User: The target is a DUF1027 domain-containing protein from Mycoplasmatota, possibly just one domain of it.

Target sequence: MIIETQFGNFTLIDQTKDAFDIVKFQERYVPETFDKYDYIVGDVASDLLRIKGFFDNTKEKRNLKTIPDYINETCNFACGYFILKRIK

Starting minibinder, 89 residues: DEEEEEEEEEEEVDEKEVKELKEEFRKVIKESPSFRSIKMLEKLVEKLKRFYKKAKSKKTRKILKKLIEKAKFYIKIWKALLKSQEEEQ

The predicted pose of the binder on its target:
């Protein structure tokens, strides 16, 4: 599914519990921080969204391999998450 | 009187075996998402399930169950990532 935002277009790779809200995502997105990442992972608990960027290049410290660990560490039992991939 | 040796070891899973299974998981997840690494995780899940069936202690069963759930989650996410990479061709 393609997501069109004011900060670019993304593919929604996965989500749970309808976690992705485009309005909240755009409110949290900071170009200077997130433009460099290939993936953006969000987690939502009690209507609070947190997003984090990940690289596709596995030579970088924060890369796609570690997305499951991030979600497991940040998303408790009731938490929803989403994974976006930047379309170039 | 030759028959019983194996059953005396019990089907119980000890702490060394749990530690080795955790290390096996750590090694596999150091690899990049791929058909091969996902297959390795799937095989590890089946191995963990066999140990879970043998485990008698509530503590050991809880640890193994958590590890199974974590490995299954890795498989889910890594499959989704791999699928998205295939669609870019």
């Amino acid at each position: 599914m393609i997501i069109e935002t004011q900060f670019g277009n993304f593919t929604l790779i996965d989500q749970t519990k309808d976690a992705f809200d485009i309005v909240k995502f755009q409110e949290r997105y900071v170009p200077e921080t997130f433009d460099k990442y290939d993936y953006i992972v969000g987690d939502v608990a009690s209507d609070l969204l947190r997003i984090k960027g990940f690289f596709d290049n596995t030579k970088e410290k924060r890369n796609l391999k570690t997305i499951p660990d991030y979600i497991n560490e940040t998303c408790n039992f009731a938490c929803g998450y989403f994974i976006l991939k930047r379309i170039k | 009187d030759e028959e019983e040796e194996e059953e005396e070891e019990e089907e119980e899973v000890d702490e060394k075996e749990v530690k080795e299974l955790k290390e096996e998981f750590r090694k596999v997840i150091k690899e990049s998402p791929s058909f091969r690494s996902i297959k390795m995780l799937e095989k590890l899940v089946e191995k963990l399930k066999r140990f879970y069936k043998k485990a008698k202690s509530k503590k050991t069963r809880k640890i193994l169950k958590k590890l199974i759930e974590k490995a299954k989650f890795y498989i889910k996410i890594w499959k989704a990532l791999l699928k998205s990479q295939e669609e870019e061709q």

Where does the binder sit?

Advisor: Mainly, its third helix lies against a helical stretch of the target, from Leu64 to Asn72, and neighboring strands carrying Ile13, Tyr39, Tyr81 and Ile83. Salt bridges to target Asp14, Asp69 and Lys85 flank this largely nonpolar patch. Binder Lys30 and Pro33, in helix 1 and the following loop, also reach the helical stretch. All structures here, and all gains, losses and ties, are computed rather than measured.

User: Binder Tyr74 rests on target Pro68 and Asp69, hydrogen-bonding to the latter, and binder Glu88 pairs with target Lys85. What would you expect from Tyr74Leu with Glu88Pro?

Advisor: Expect much weaker binding, so the starting design remains the incumbent. The mutant has no reliably predicted placement. Losing the ring may undermine packing, while proline removes a charge and may disturb the helix end, but the two effects cannot be separated.

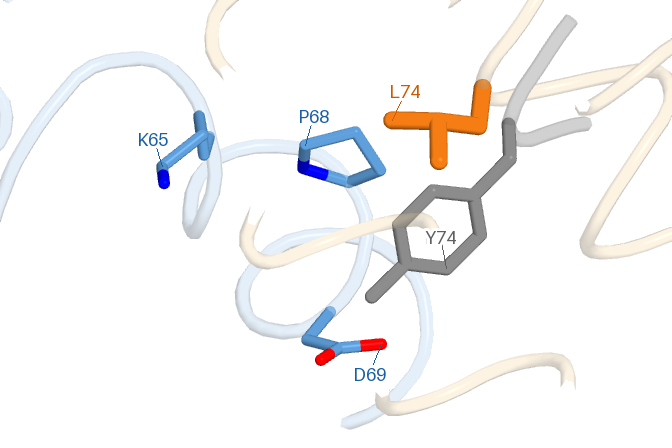
Tyr74Leu near target Lys65, Pro68 and Asp69, with the old side chain gray, the new one orange and target residues blue. Each close-up shows one of several predicted models, with close polar atoms joined by dashes; the text counts only contacts that most of the models share.

User: Consider Phe73Leu, where the binder's ring touches target Pro68, Ile71, Asn72 and Tyr81. Does it raise, lower or preserve binding?

Advisor: It raises predicted binding, and this mutant becomes the incumbent. Leucine keeps those contacts except Tyr81. Binder Lys70 now reaches target Asn72 and binder Ile77 reaches target Ile71, though some contacts elsewhere go, including binder Tyr74's hydrogen bond. A smaller nonpolar side chain may let this part of the helix settle better.

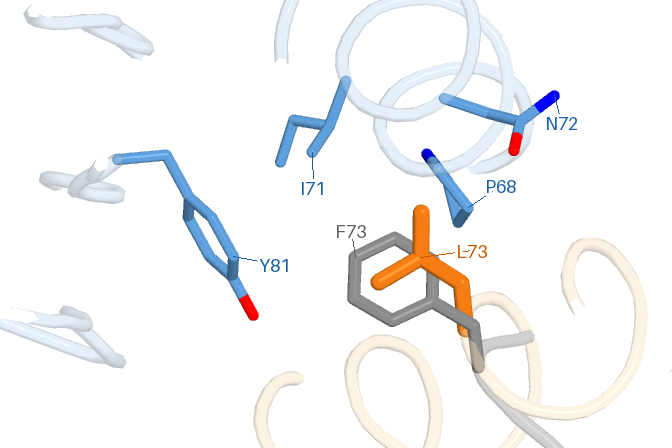
Phe73Leu among target Pro68, Ile71, Asn72 and Tyr81.

User: Binder Ser32 grazes target Thr58 and Lys65, while binder Leu81 sits against target Ile13, Tyr39 and Leu64. Can Ser32Ile with Leu81Asn out-bind the incumbent?

Advisor: No, it is predicted to fall short. Ile32 makes no lasting contact, and Asn81 touches target Leu64 and hydrogen-bonds to Asp56. The binder shifts, taking its Leu73 off target Ile71 and Asn72. A polar amide probably suits the nonpolar patch poorly, although either edit could contribute.

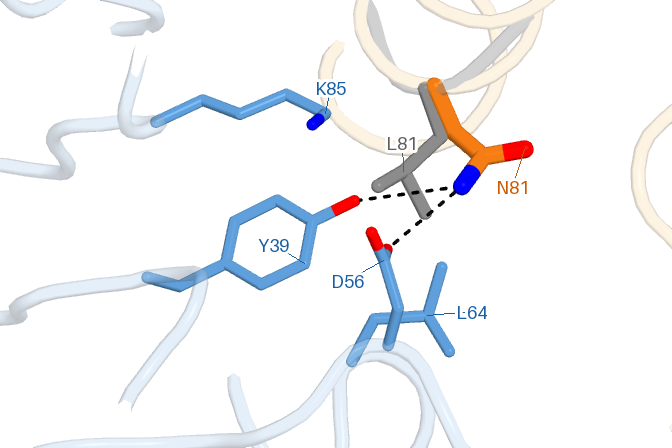
Leu81Asn near target Tyr39, Asp56, Leu64 and Lys85, with the old binder laid onto the new pose.

User: Binder Leu73 nestles against target Pro68, Ile71 and Asn72. Is Leu73Ser an upgrade?

Advisor: No, a large predicted downgrade. Serine hydrogen-bonds to target Asn72 but gives up the packing, and binder Lys76 loses its salt bridge to target Asp14. The position seems to need nonpolar bulk that a small hydroxyl cannot replace.

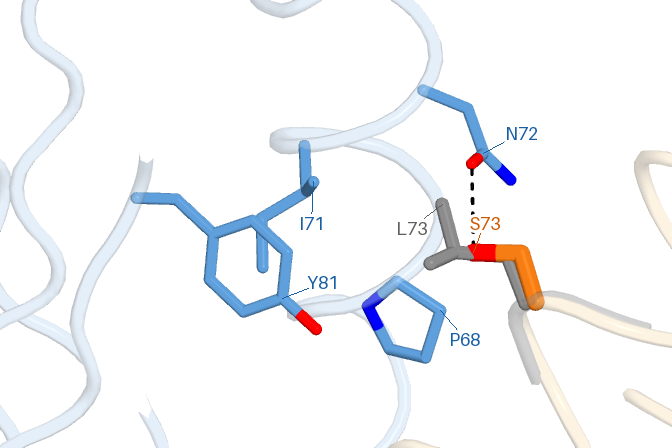
Leu73Ser beside target Pro68, Ile71, Asn72 and Tyr81.

User: Binder Lys30 makes a backbone hydrogen bond to target Lys65, and binder Pro33 leans on that same lysine. Does Lys30Ala with Pro33Asn weaken or strengthen the grip?

Advisor: It weakens the modelled grip. Both new residues only brush target Lys65. Proline restricts the backbone, so asparagine may loosen the loop as well as removing nonpolar contact, but neither edit is isolated here.

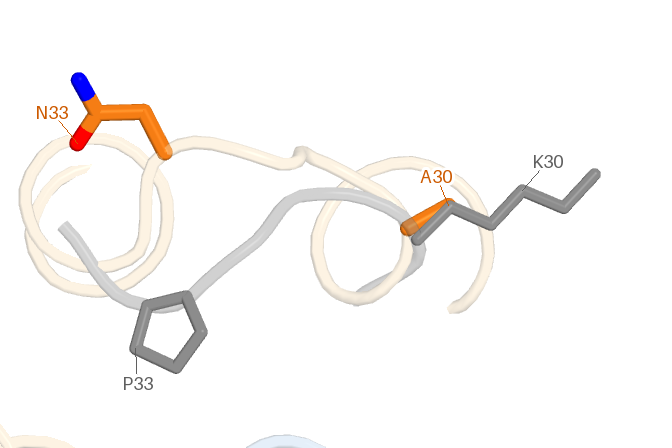
Pro33Asn and Lys30Ala, with the old binder laid onto the new pose.

User: Binder Gln85 only skims target Tyr39, Leu64 and Lys85. Is Gln85Glu worth synthesizing for tighter binding?

Advisor: Probably not; predicted binding looks unchanged. The new carboxylate lies near the like-charged target Asp56, while binder Leu73 gains contact with target Tyr81 and binder Ile77 loses target Ile71. Water may screen the repulsion at this edge.

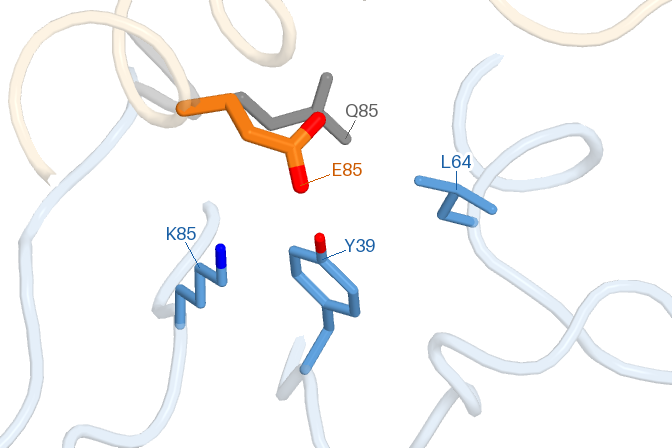
Gln85Glu near target Tyr39, Leu64 and Lys85.

User: Binder Tyr74 covers target Pro68 and Asp69, and binder Ile77 meets target Pro68, Ile71 and Ile83. What would you expect from Tyr74Leu with Ile77Val?

Advisor: Expect far weaker binding. No dependable bound arrangement emerges, so there are no new contacts to read. Both edits shrink side chains around target Pro68, which plausibly strips too much from the middle of the interface.

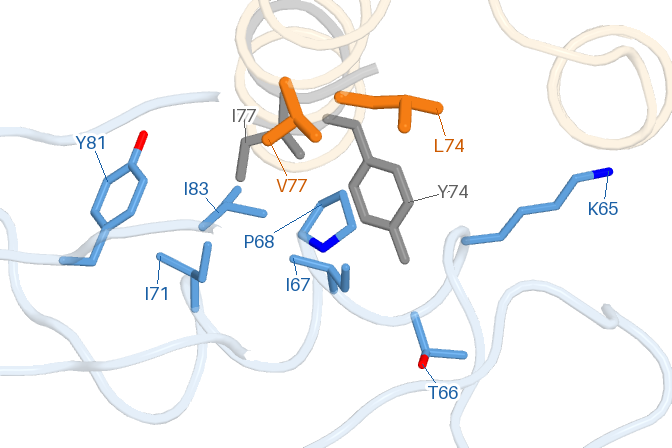
Ile77Val and Tyr74Leu facing target Lys65, Ile67, Pro68, Ile71, Tyr81 and Ile83.

User: Consider Gln85Trp, at that light contact with target Tyr39, Leu64 and Lys85. Does it raise, lower or preserve binding?

Advisor: It preserves computed binding, so the incumbent stays. Tryptophan hydrogen-bonds to target Tyr39 and lies against Leu64, but binder Ile77 and Glu88 lose their packing against target Ile71 and Lys85, respectively. Gains and losses may cancel.

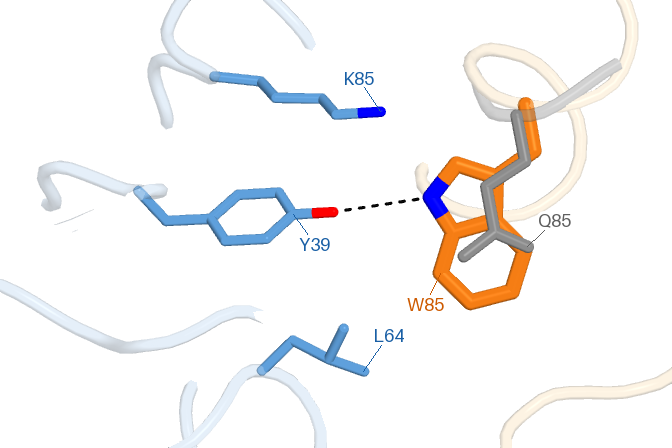
Gln85Trp beside target Tyr39, Leu64 and Lys85.

User: Binder Lys70 forms a salt bridge with target Asp69 and lies along Asn72. Can Lys70Asn out-bind the incumbent?

Advisor: No, it falls short in the prediction. Asparagine hardly reaches target Asn72, the salt bridge is gone, and binder Ile77 and Glu88 lose some packing. Lysine's length and positive charge probably both suit this acidic spot.

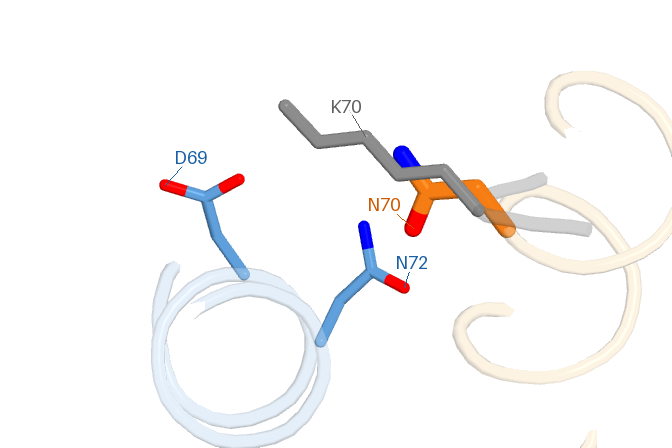
Lys70Asn opposite target Asp69 and Asn72.

User: Binder Tyr74 lies over target Pro68 and Asp69, and binder Ala80 just reaches target Ile13 and Asp14. Is Tyr74Ile with Ala80Met an upgrade?

Advisor: No, a steep predicted downgrade, with no trustworthy placement on the target. Branched isoleucine may be a poor substitute for a flat ring, and methionine may crowd the target's strand, but there are no contacts to confirm either idea.

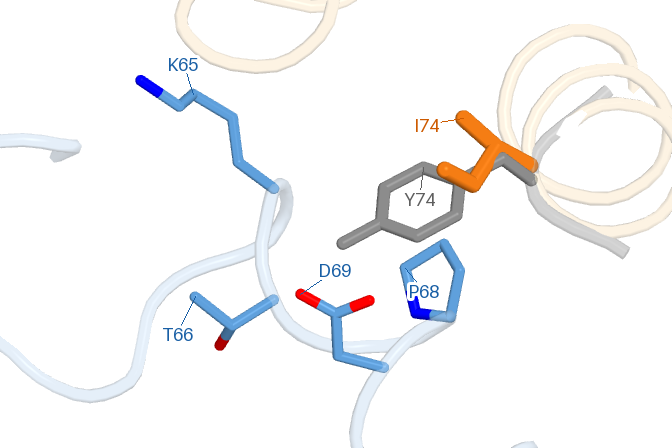
Tyr74Ile near target Lys65, Thr66, Pro68 and Asp69.

User: Binder Lys30 holds target Lys65 through a backbone hydrogen bond. Does Lys30Tyr weaken or strengthen the grip?

Advisor: Neither; the predicted grip is essentially unchanged. Tyrosine keeps the same bond, presumably because it needs no particular side-chain group. The incumbent keeps its lysine.

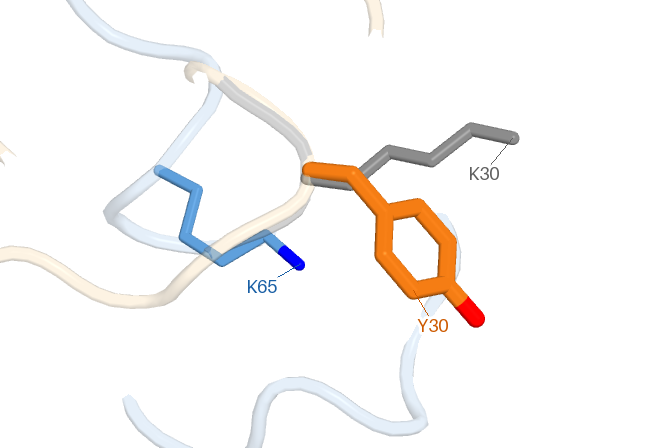
Lys30Tyr beside target Lys65.

User: Binder Pro33 touches target Lys65, while binder Lys76 pairs with target Asp14 and hydrogen-bonds to Tyr81. Is Pro33Leu with Lys76Arg worth synthesizing?

Advisor: Yes, likely worth it: predicted binding improves, and both edits join the incumbent. Leu33 rests on target Leu64. Arg76 keeps lysine's interactions and adds a hydrogen bond to the backbone of target Gln15. Binder Glu31 gains a backbone hydrogen bond to target Lys65, binder Leu73 reaches target Tyr81, and binder Ile77 trades target Ile71 for Ile67. A better-seated loop, arginine's extra hydrogen-bond donors, or both could be responsible.

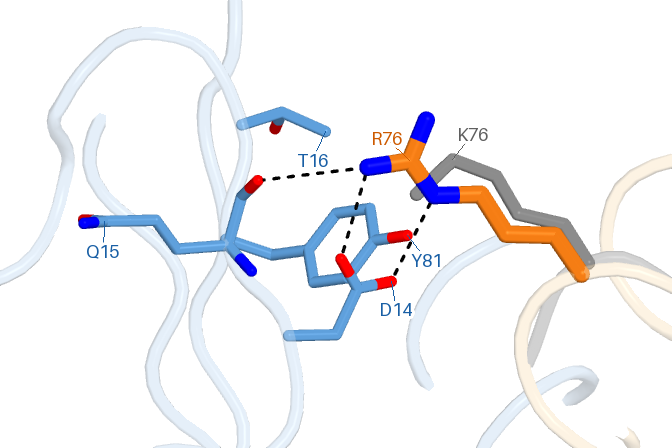
Lys76Arg among target Asp14, Gln15, Thr16 and Tyr81.

User: Binder Leu81 now contacts target Tyr39, Leu64 and Ile67, and binder Glu88 pairs with target Lys85. What would you expect from Leu81Tyr with Glu88Leu?

Advisor: Expect much weaker binding. The new tyrosine keeps target Tyr39 and Leu64 but misses Ile67, and Leu88 gives up the salt bridge, merely grazing target Thr11. Binder Ile77 and Ser84 lose target Ile67 and Ile13, respectively. The larger ring may prop the helix away, though the lost charge could also matter.

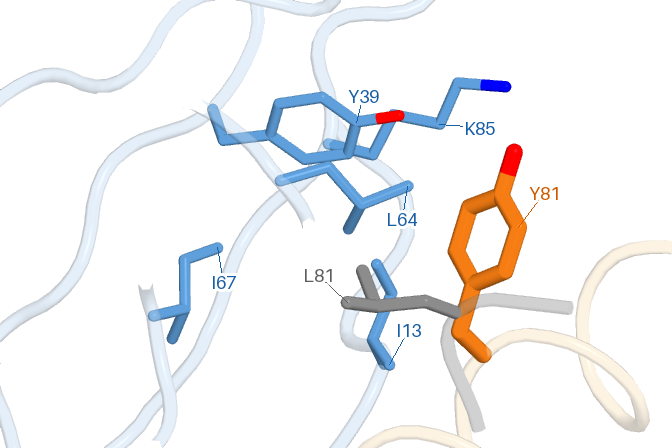
Leu81Tyr among target Ile13, Tyr39, Leu64, Ile67 and Lys85.

User: Binder Ile77 fits against target Ile67, Pro68, Tyr81 and Ile83, and binder Gln85 now hydrogen-bonds to target Asp56. Consider Ile77Trp with Gln85Phe. Does it raise, lower or preserve binding?

Advisor: It sharply lowers predicted binding. Trp77 spreads over target Ile13, Tyr39, Ile67, Pro68 and Ile83 and bonds to the Leu64 backbone, while Phe85 makes only glancing contact. Binder Lys30 and Leu33 lose their holds, and binder Arg76 loses target Gln15. Tryptophan may overfill the center at its neighbors' expense, though its effect is not isolated.

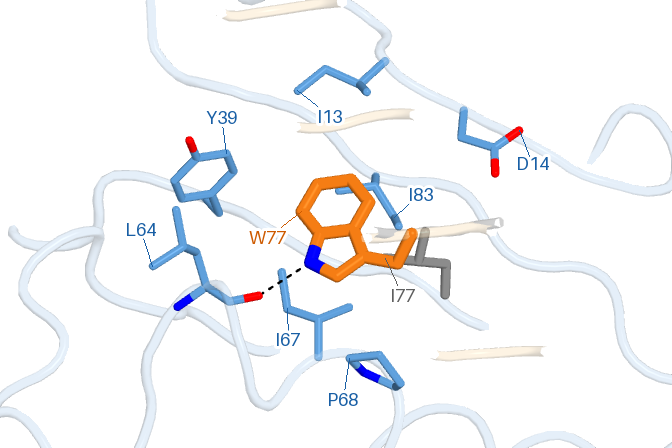
Ile77Trp amid target Ile13, Tyr39, Leu64, Ile67, Pro68 and Ile83.

User: Binder Tyr74 still sits on target Pro68 and Asp69. Can Tyr74His out-bind the incumbent?

Advisor: No, its computed binding falls short. Histidine keeps target Pro68 but leaves Asp69, which also loses its salt bridge with binder Lys70. The smaller, more polar ring probably covers this surface less well.

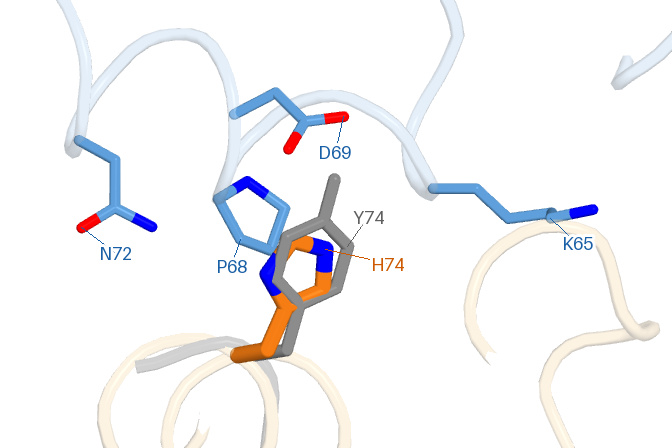
Tyr74His near target Lys65, Pro68, Asp69 and Asn72.

User: Binder Lys22, in helix 1, has no stable target contact, unlike Tyr74 with its hold on target Pro68 and Asp69. Is Lys22Arg with Tyr74Phe an upgrade?

Advisor: No, more of a predicted sidegrade. Arg22 stays unengaged, and Phe74 keeps both contacts. This suggests that the six-membered ring matters and its hydroxyl is dispensable, in keeping with the way aromatic faces often stack on proline.

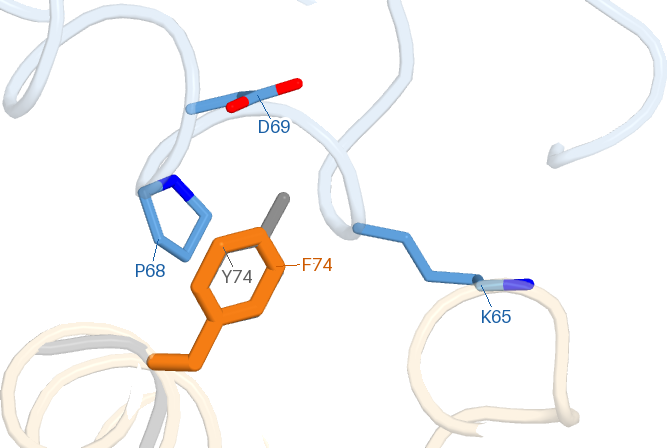
Tyr74Phe beside target Lys65, Pro68 and Asp69.

User: Binder Glu31 bonds through its backbone to target Lys65, and binder Arg76 engages target Asp14, Gln15 and Tyr81. Does Glu31His with Arg76Thr weaken or strengthen the grip?

Advisor: Neither; the modelled grip is about the same, and the incumbent stands. His31 keeps the backbone bond, Thr76 scarcely reaches target Asp14 and Tyr81, and binder Ile77 regains target Ile71. The contacts do not readily explain why losing arginine's network costs so little, which cautions against crediting it with the earlier gain.

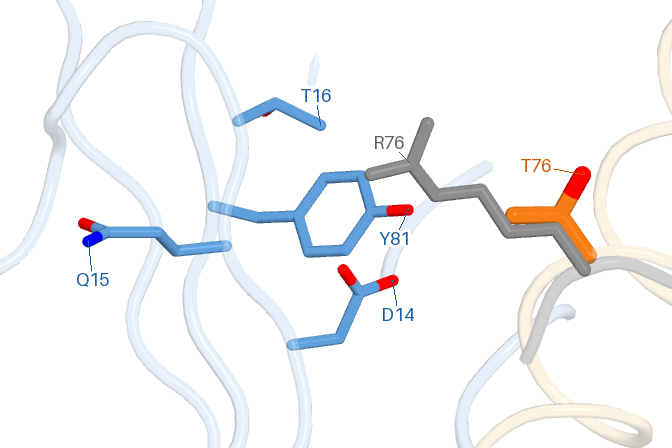
Arg76Thr facing target Asp14, Gln15, Thr16 and Tyr81.

User: Binder Asp1, at the chain's tip, makes no persistent contact with the target. Is Asp1Ser worth synthesizing for tighter binding?

Advisor: Probably not; expected binding is unchanged. Serine finds no partner either, so this position is likely outside the interface.

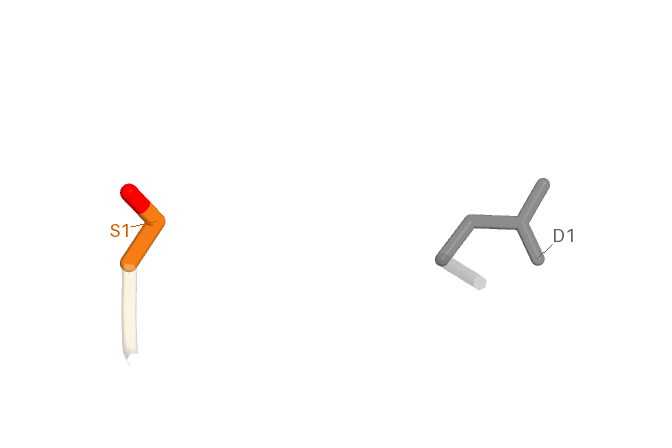
Asp1Ser, with the old binder laid onto the new pose.

User: Which design comes out best?

Advisor: The one carrying Phe73Leu, Pro33Leu and Lys76Arg. It is predicted to bind far better than the start, and its interface is modelled with confidence.

Final sequence: DEEEEEEEEEEEVDEKEVKELKEEFRKVIKESLSFRSIKMLEKLVEKLKRFYKKAKSKKTRKILKKLIEKAKLYIRIWKALLKSQEEEQ

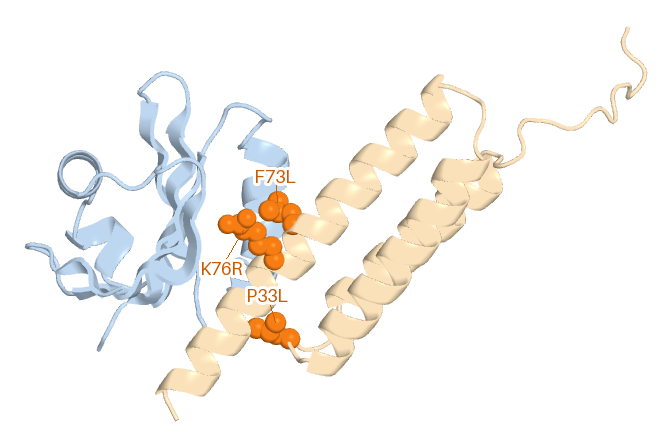
The whole final complex, with the target pale blue, the binder pale orange and side chains that differ from the start as orange spheres.

User: What does this target want from a binder?

Advisor: The predictions favor a helix with well-sized nonpolar side chains around target Pro68 and the adjoining patch. Binder position 73 does better with leucine than with phenylalanine, and far better than with serine. Position 74 favors tyrosine or phenylalanine. Binder Ile77 and Leu81 look worth keeping, although their replacements all come paired with other edits. Binder Trp78 lies on target Lys65 and Pro68, but no mutant tests it.

Around that core, the predictions favor binder Lys70 opposite target Asp69, and the pairing of binder Leu33, on target Leu64, with Arg76, though the arginine may be dispensable. Binder positions 30 and 31 bond through the backbone and accept some substitutions, and position 85 tolerates glutamate or tryptophan. Keeping binder Glu88 opposite target Lys85 is prudent, though its own contribution is unresolved.

They argue against small polar residues in the core, aliphatic replacements at 74 and large rings at 77 or 81, with the caution that much of this evidence comes from paired edits. Extra contacts at one position need not improve predicted binding when its neighbors lose theirs.